# Editing a minibinder against a Bacillota RNA-binding protein

The target is the RNA-binding protein SAMN04488025_12223 from Bacillota, or possibly one domain of it.

Target sequence: MSYEKVKEAKSLLIGTKQTKKAIEQGKVQEVVVAQDADQHVISPVISMCRNRGIAVTYVDSMKELGKACGIEVGAATAAILKE

Starting binder: NIIIEELFELLKELVDAFRNVRSDQTINAFEDSYLSIKSRYERTGSVKPSQLKDLGESGEKLLERASKEKPDKEFEKTVKAILKRFFKLFKLLQ

Predicted starting complex, target first:
């Protein structure tokens, strides 16, 4: 079910560095993180979201998240941007 | 492990090569996966061989996509050489 938000999103940002920057800029509505990603990679993103009241949705697979984003590689995070 | 370290060097070369000609979000995801696996290796001394294999295969998919969108023979030659060496060394890891 959580992958459907990503599939339906009109504006996605992929990449942990890029997501952190967008969070700082106030552009992010929600972040989806893959639980099989390295915790040291995703924890800073999760912390930033919690500190700013941004919703975090967990999915179980980087491979499936990448597929949901329409890319040929796995994704650790996907940011759904504010419209 | 010297083989694993060289595999990470080759993956970094792939990231750099893709960044030189592309700035799309697929490269962001590829770089995240590389950094994740490398960070774990640096902390623990270990990496799952399947993670390295999957990342190498992702590099092949990125090359295929890039070649379809904007053919560039020099870029293709460079990336193919990196991937060929990557999988040759990966086979030795098994």
């Amino acid at each position: 079910m959580s992958y459907e938000k990503v599939k339906e999103a009109k504006s996605l940002l992929i990449g942990t560095k890029q997501t952190k920057k967008a969070i700082e800029q106030g552009k992010v509505q929600e972040v989806v993180v893959a639980q099989d990603a390295d915790q040291h990679v995703i924890s800073p993103v999760i912390s930033m979201c919690r500190n700013r009241g941004i919703a975090v949705t967990y999915v179980d697979s980087m491979k499936e998240l990448g597929k949901a984003c329409g890319i040929e590689v796995g994704a650790a995070t996907a940011a759904i941007l504010k419209e | 492990n010297i083989i694993i370290e060289e595999l990470f060097e080759l993956l970094k070369e792939l990231v750099d090569a893709f960044r030189n000609v592309r700035s799309d979000q697929t490269i962001n995801a590829f770089e995240d996966s590389y950094l994740s696996i490398k960070s774990r290796y640096e902390r623990t001394g270990s990496v799952k061989p399947s993670q390295l294999k999957d990342l190498g295969e992702s590099g092949e998919k990125l090359l295929e996509r890039a070649s379809k969108e904007k053919p560039d023979k020099e870029f293709e030659k460079t990336v193919k050489a990196i991937l060929k060496r990557f999988f040759k060394l990966f086979k030795l890891l098994q």

All structures and outcomes here are computed predictions, and none has been tested in the lab.

1. The first variant makes N28G and R43A in the starting binder, where N28 hydrogen-bonds to target Q18 and the I14 backbone, and R43 engages target D38 and H40. It shows about the same predicted binding, so the start remains the current lead. Both sets of contacts vanish, though a new hydrogen bond from binder S39 to target D38 may compensate.

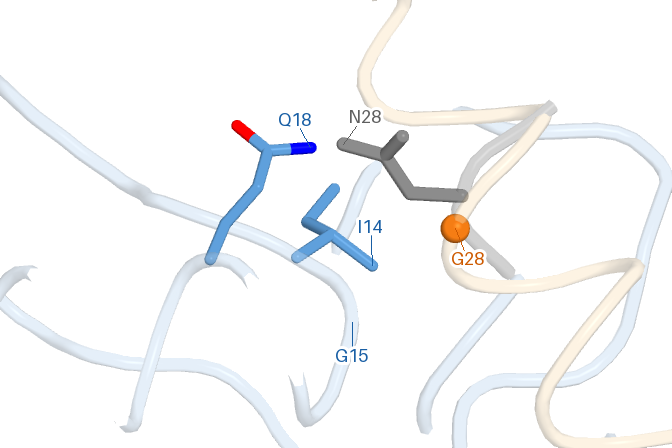
N28G is shown with the old side chain gray, the new residue orange, and target I14, G15 and Q18 blue. Here and below, any dashes link polar atoms that lie close in one sampled model; the discussion ignores those that don't recur across predictions.

2. N28Q and R43L revisit those positions, while K61H and R65S replace two residues resting on target E72. The model's output is impaired binding. Binder Q28 lies against target G15 and K17 without the old hydrogen bonds, and the salt bridges to target D38 and E72 disappear. These losses may add up.

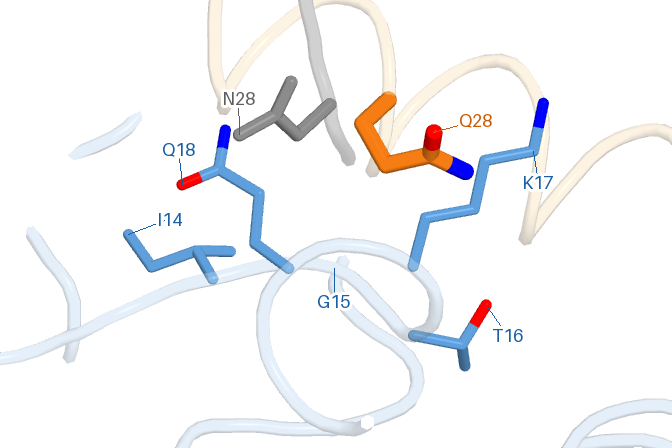
N28Q appears beside target I14 through Q18.

3. D32G removes an aspartate that hydrogen-bonds to both the backbone and side chain of target T16. If this edit is made, the binder is expected to bind worse. Glycine keeps no lasting contact, and binder S36 loses its bond to target D38. The aspartate probably acts as an anchor, and glycine may also loosen the helix.

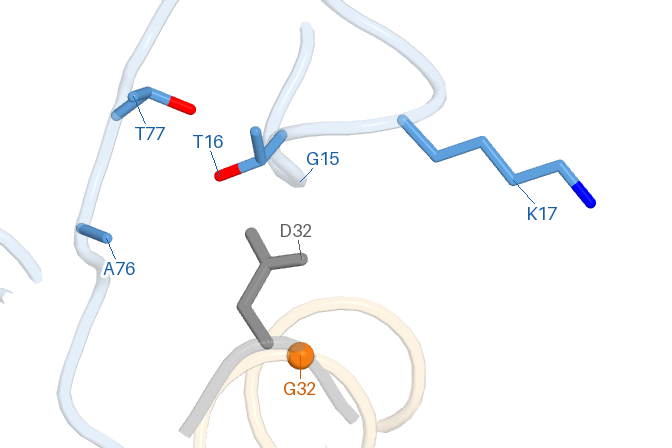
D32G is drawn with target G15, T16, K17 and A76.

4. Q25F and N28T replace two amides that hydrogen-bond to a target strand's backbone, Q25 at L12 and I14, and N28 at I14. Under this variant, interaction is predicted to be strongly disfavoured. No reliable bound arrangement emerges, so contacts cannot explain the result or separate the edits.

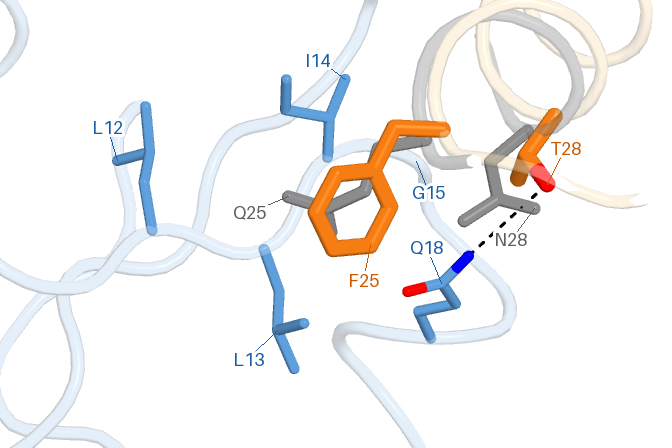
Q25F and N28T are shown with target L12 through G15 and Q18.

5. N28E puts an acid in place of the asparagine bonded to target I14 and Q18. Relative to the current lead, predicted binding improves, and the edit is kept. Binder E28 hydrogen-bonds to the backbone of target K17 and Q18. These sit in a helix's first turn, whose exposed NH groups and partial positive charge probably suit a carboxylate.

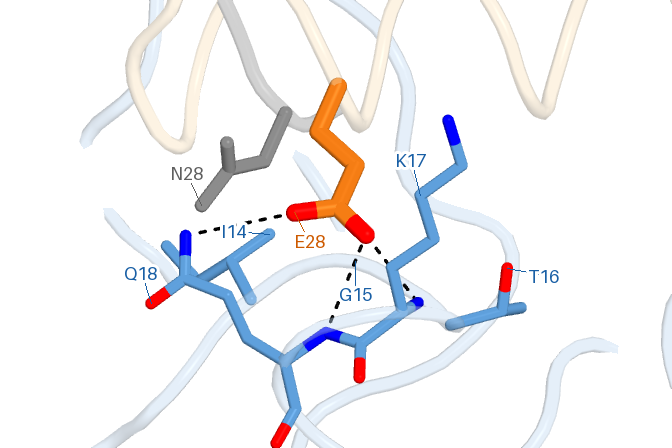
N28E sits alongside target I14 through Q18.

6. Next come D24N, Q25E, L35I and L62H. Binder Q25 bonds to the target I14 backbone, L62 rests on target V73, L35 grazes target V41, and D24 has no regular partner. With these edits, the modelled grip is worse. Position 25 loses its backbone bond, plausibly because glutamate lacks the amide's hydrogen donor. Binder H62 trades target V73 for E72, which may also hurt.

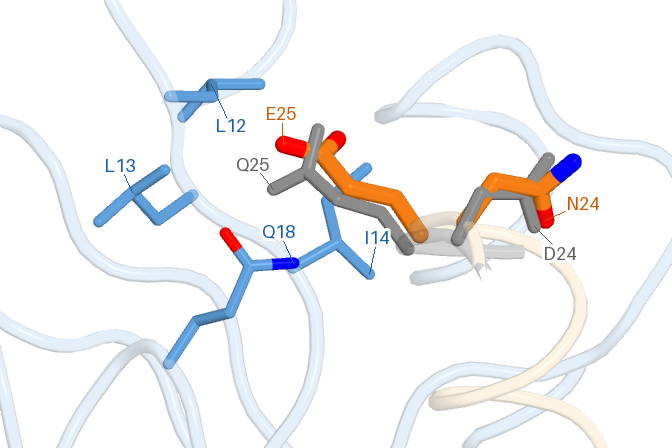
Q25E and D24N appear with target L12, L13, I14 and Q18.

7. This variant combines T26W, E28I, S33V and I37V. Binder T26 touches target V73, E28 caps the target helix, S33 bonds to the target G74 backbone, and I37 brushes target M62. It shows essentially unchanged predicted binding and is set aside. Binder W26 covers target I71 through V73, and V33 meets target M62, G74 and A75, so added packing may offset the lost hydrogen bonds.

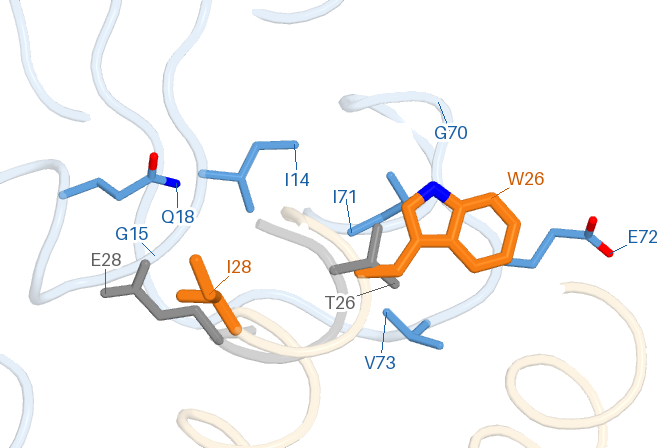
E28I and T26W are drawn with target G15, Q18 and I71 through V73.

8. E28D shortens the acid capping target K17 and Q18, and F30M replaces a ring lying on target V73. The model reports improved binding, making this the current lead. Binder M30 still touches target V73, while D28 only skims its partners. Binder S58 gains a hydrogen bond and R65 a salt bridge to target E72, which may help, but neither edit can be credited alone.

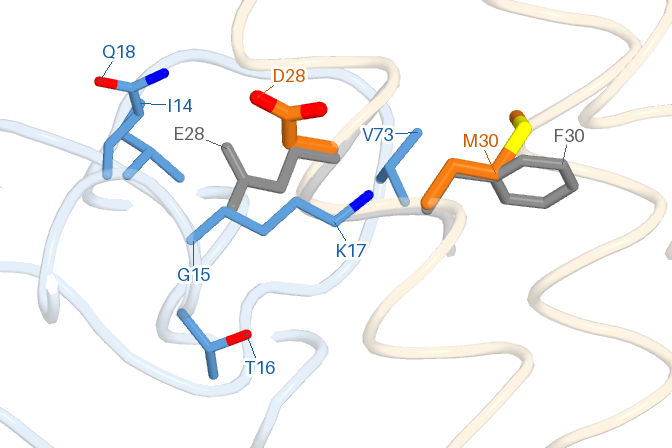
E28D and F30M are shown with target K17, Q18 and V73.

9. R19Y, D54G, S58Y and K61F arrive together. Binder R19 sits near the like-charged target K17, D54 forms a salt bridge with target K63, S58 bonds to the target E72 backbone, and K61 leans on that same glutamate. With these edits made, the binder is expected to bind far worse. Those bonds go, and F61 loses contact, which likely outweighs any relief from repulsion.

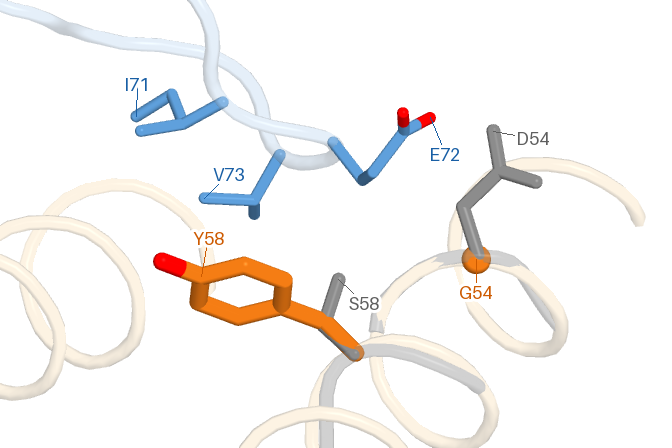
S58Y and D54G appear with target I71 through V73, with the old binder overlaid on the new pose.

10. D28N and L62H alter light contacts, D28 with target K17 and Q18, and L62 with target E72. Under this variant, the computed interaction is disfavoured. Binder N28 hydrogen-bonds to target I14 and Q18, and H62 to target E72, yet binder D54 stops resting against target K63. Extra hydrogen bonds apparently cannot make up for losing the acid, the leucine or both.

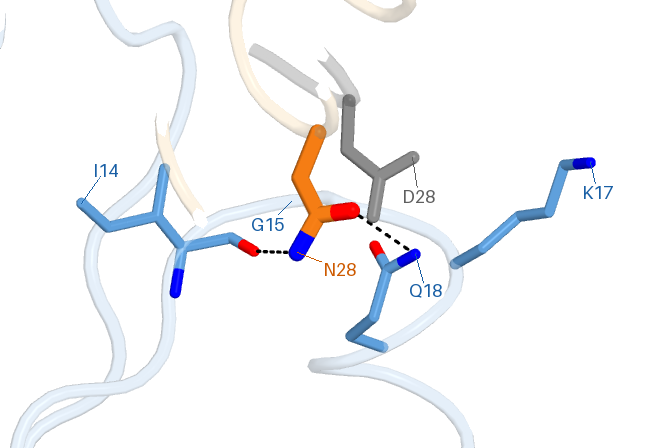
D28N sits beside target I14, G15, K17 and Q18.

11. The edits here are S33T, S58A, L62E and E74G. Binder S33 and S58 bond to the backbone of target G74 and E72 respectively, L62 grazes that E72, and binder E74 has no partner. Relative to the current lead, predicted binding deteriorates sharply. T33 keeps its bond, but A58 cannot, and binder R65 loses its salt bridge. Placing an acid near target E72 may contribute.

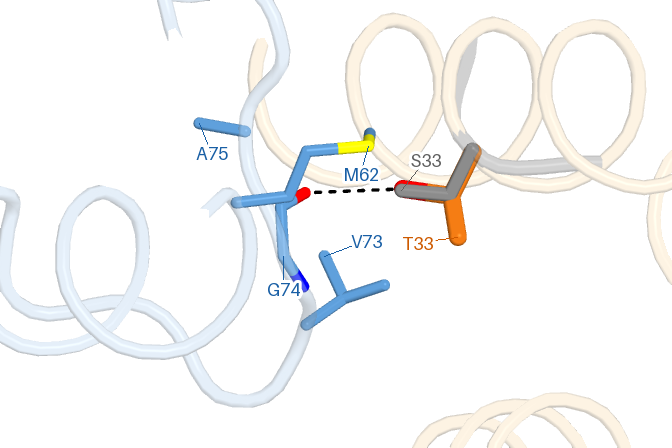
S33T is drawn with target M62 and V73 through A75.

12. P49K replaces a proline in the binder's third helix that has no lasting target contact. With this edit, the binder is predicted to grip better, and the variant becomes the current lead. The lysine finds no partner either, but binder Q51 gains a hydrogen bond to the target D36 backbone. The benefit is probably indirect, perhaps through local helix geometry.

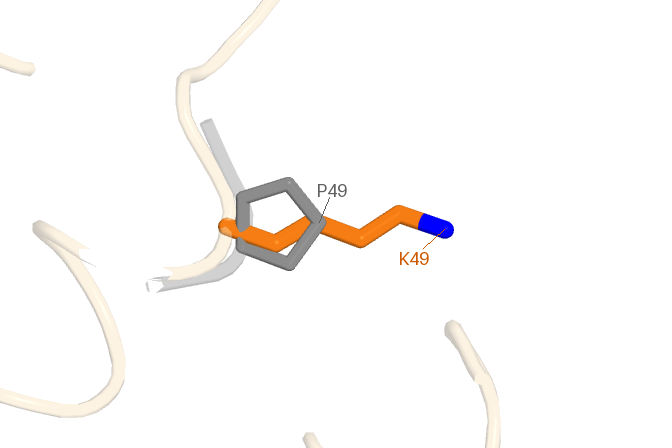
P49K is shown with no target residue close enough to draw.

13. Among the residues changed by L7M, R22F, D24I and T26V, only T26 consistently touches the target, at I71 and V73. The variant shows improved predicted binding, and all four edits carry forward. Binder I24 now rests on target Q18, V26 makes lighter contact, and D28 bonds to the backbone of target K17 and Q18. The new packing and restored helix cap may explain the gain.

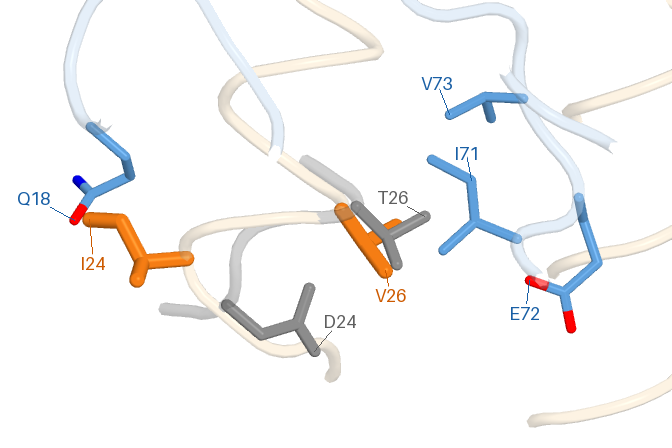
T26V and D24I appear with target Q18 and I71 through V73.

14. S36D replaces a serine that hydrogen-bonds to the target D38 backbone. The model's output is impaired binding. The aspartate keeps that bond and presses against target A37 and D38, while binder Q51 loses its bond to target D36. This already acidic loop probably tolerates another negative charge poorly.

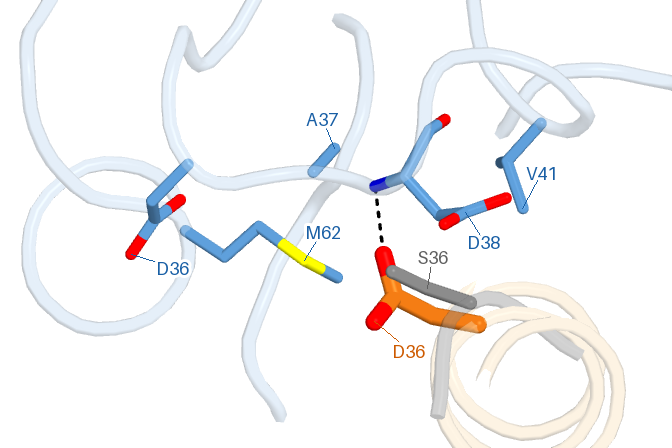
S36D lies near target D36, A37, D38 and V41.

15. S58G removes a serine that bonds to the target E72 backbone and touches target V73. If it is made, the binder is expected to bind about equally well, so the current lead stands. Glycine only brushes those residues, while binder Q51 picks up target M62. The serine's hydrogen bond therefore looks dispensable.

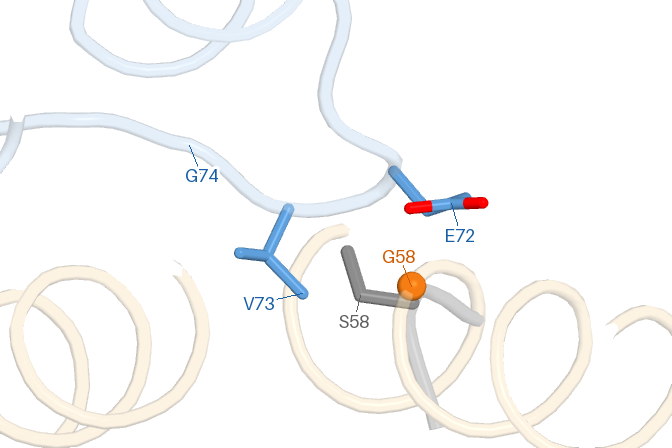
S58G is drawn beside target E72, V73 and G74.

16. D28R and K48H replace the acid capping target K17 and Q18 and a lysine grazing target D36. Under this variant, interaction is predicted to be heavily disfavoured. Binder R28 touches only target Q18, H48 has no partner, and E31 loses its salt bridge to target K17. A positive charge beside that lysine and the helix start is the likeliest cause, though it is not isolated.

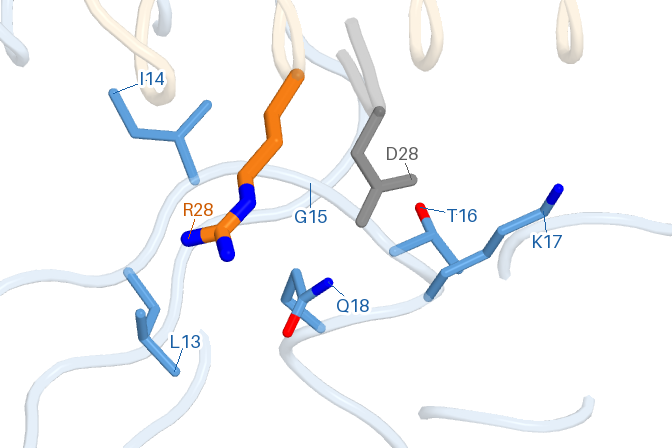
D28R appears alongside target L13 through Q18.

17. This variant carries E31M, S36A, D54N and K61E. Binder E31 and D54 pair with target K17 and K63, S36 bonds to target D38, and K61 lies on target E72. Relative to the current lead, computed binding deteriorates greatly. Both lysine salt bridges and the serine's bond disappear, and binder E61 meets a like charge in target E72. Poorer charge matching is a plausible reason.

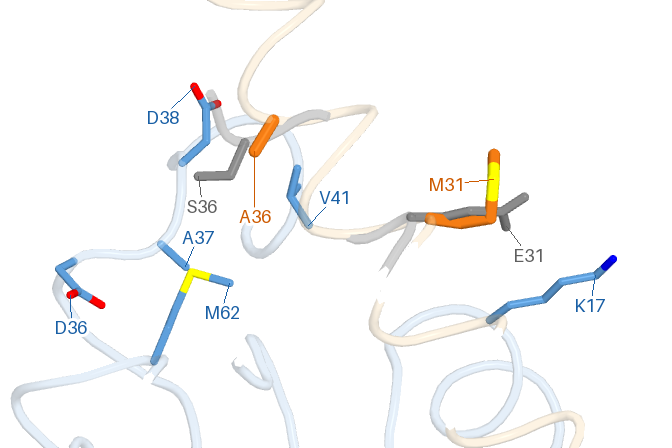
S36A and E31M are shown with target K17 and D36 through D38.

18. L62F enlarges a leucine resting on target E72 and V73, and D72K changes a binder loop residue with no regular target contact. With this pair, the modelled grip is worse. Phenylalanine touches the same residues and the lysine touches none, so the contacts leave the drop unexplained.

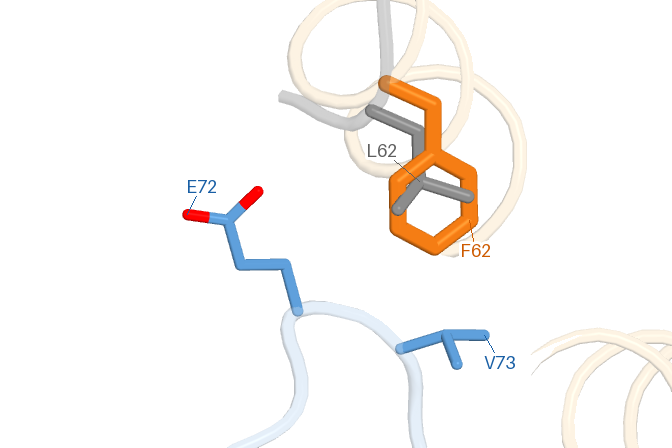
L62F sits next to target E72 and V73.

19. E6K changes a residue without a target partner, and Q51H replaces the glutamine bonded to the target D36 backbone. The variant shows about the same predicted binding and is not kept. Binder H51 touches and hydrogen-bonds to target D36, apparently a fair exchange, while K6 stays unengaged.

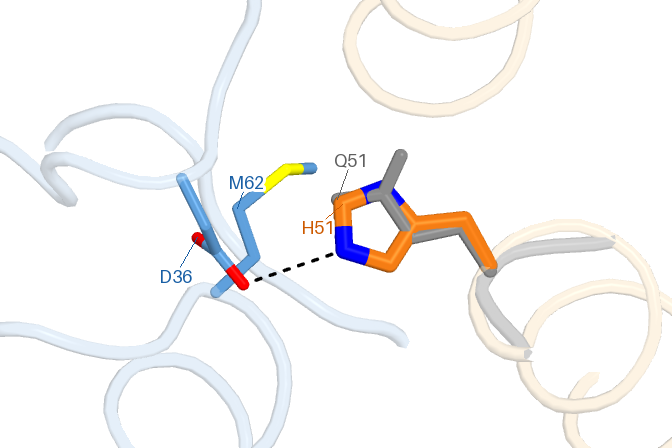
Q51H is drawn with target D36 and M62.

The best design overall is variant 13, which is predicted to bind far better than the start. It carries L7M, R22F, D24I, T26V, N28D, F30M and P49K, and its interface is modelled with confidence.

Final binder: NIIIEEMFELLKELVDAFRNVFSIQVIDAMEDSYLSIKSRYERTGSVKKSQLKDLGESGEKLLERASKEKPDKEFEKTVKAILKRFFKLFKLLQ

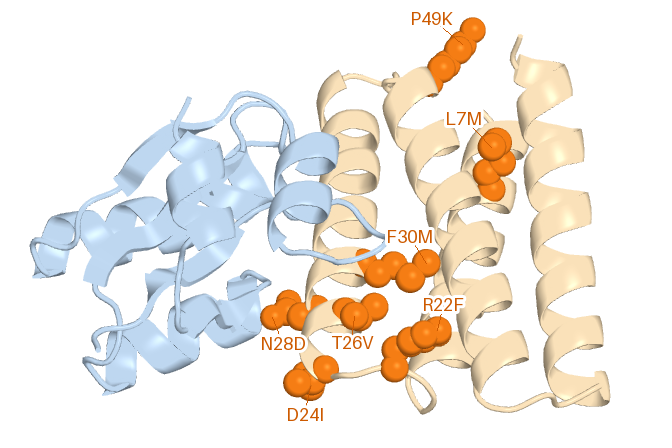
The final complex shows the target in pale blue and the binder in pale orange, with side chains that differ from the start as orange spheres.

The predictions favour a binder whose second helix meets the target's backbone with polar side chains. Binder D32 anchors target T16, an acid at 28 caps target K17 and Q18, and the amide of Q25 bonds to target I14. Around these, they favour opposite charges: binder E31 with target K17, D54 with target K63, and R65 with target E72. Nonpolar side chains complete the fit, with binder I24 on target Q18, and M30 and L62 on target V73. Single edits support the choices at 28 and 32, a neutral serine over an acid at 36, and lysine over proline at 49. The rest are inferred from contacts and grouped edits.

The predictions argue against stripping binder D32, putting a positive charge at 28, removing the partners of the target's lysines, or adding acids near target D38 and E72. Every variant replacing binder Q25 or L62 also fares worse, though always alongside other edits. Binder positions 43, 51 and 58 appear to leave more room for change.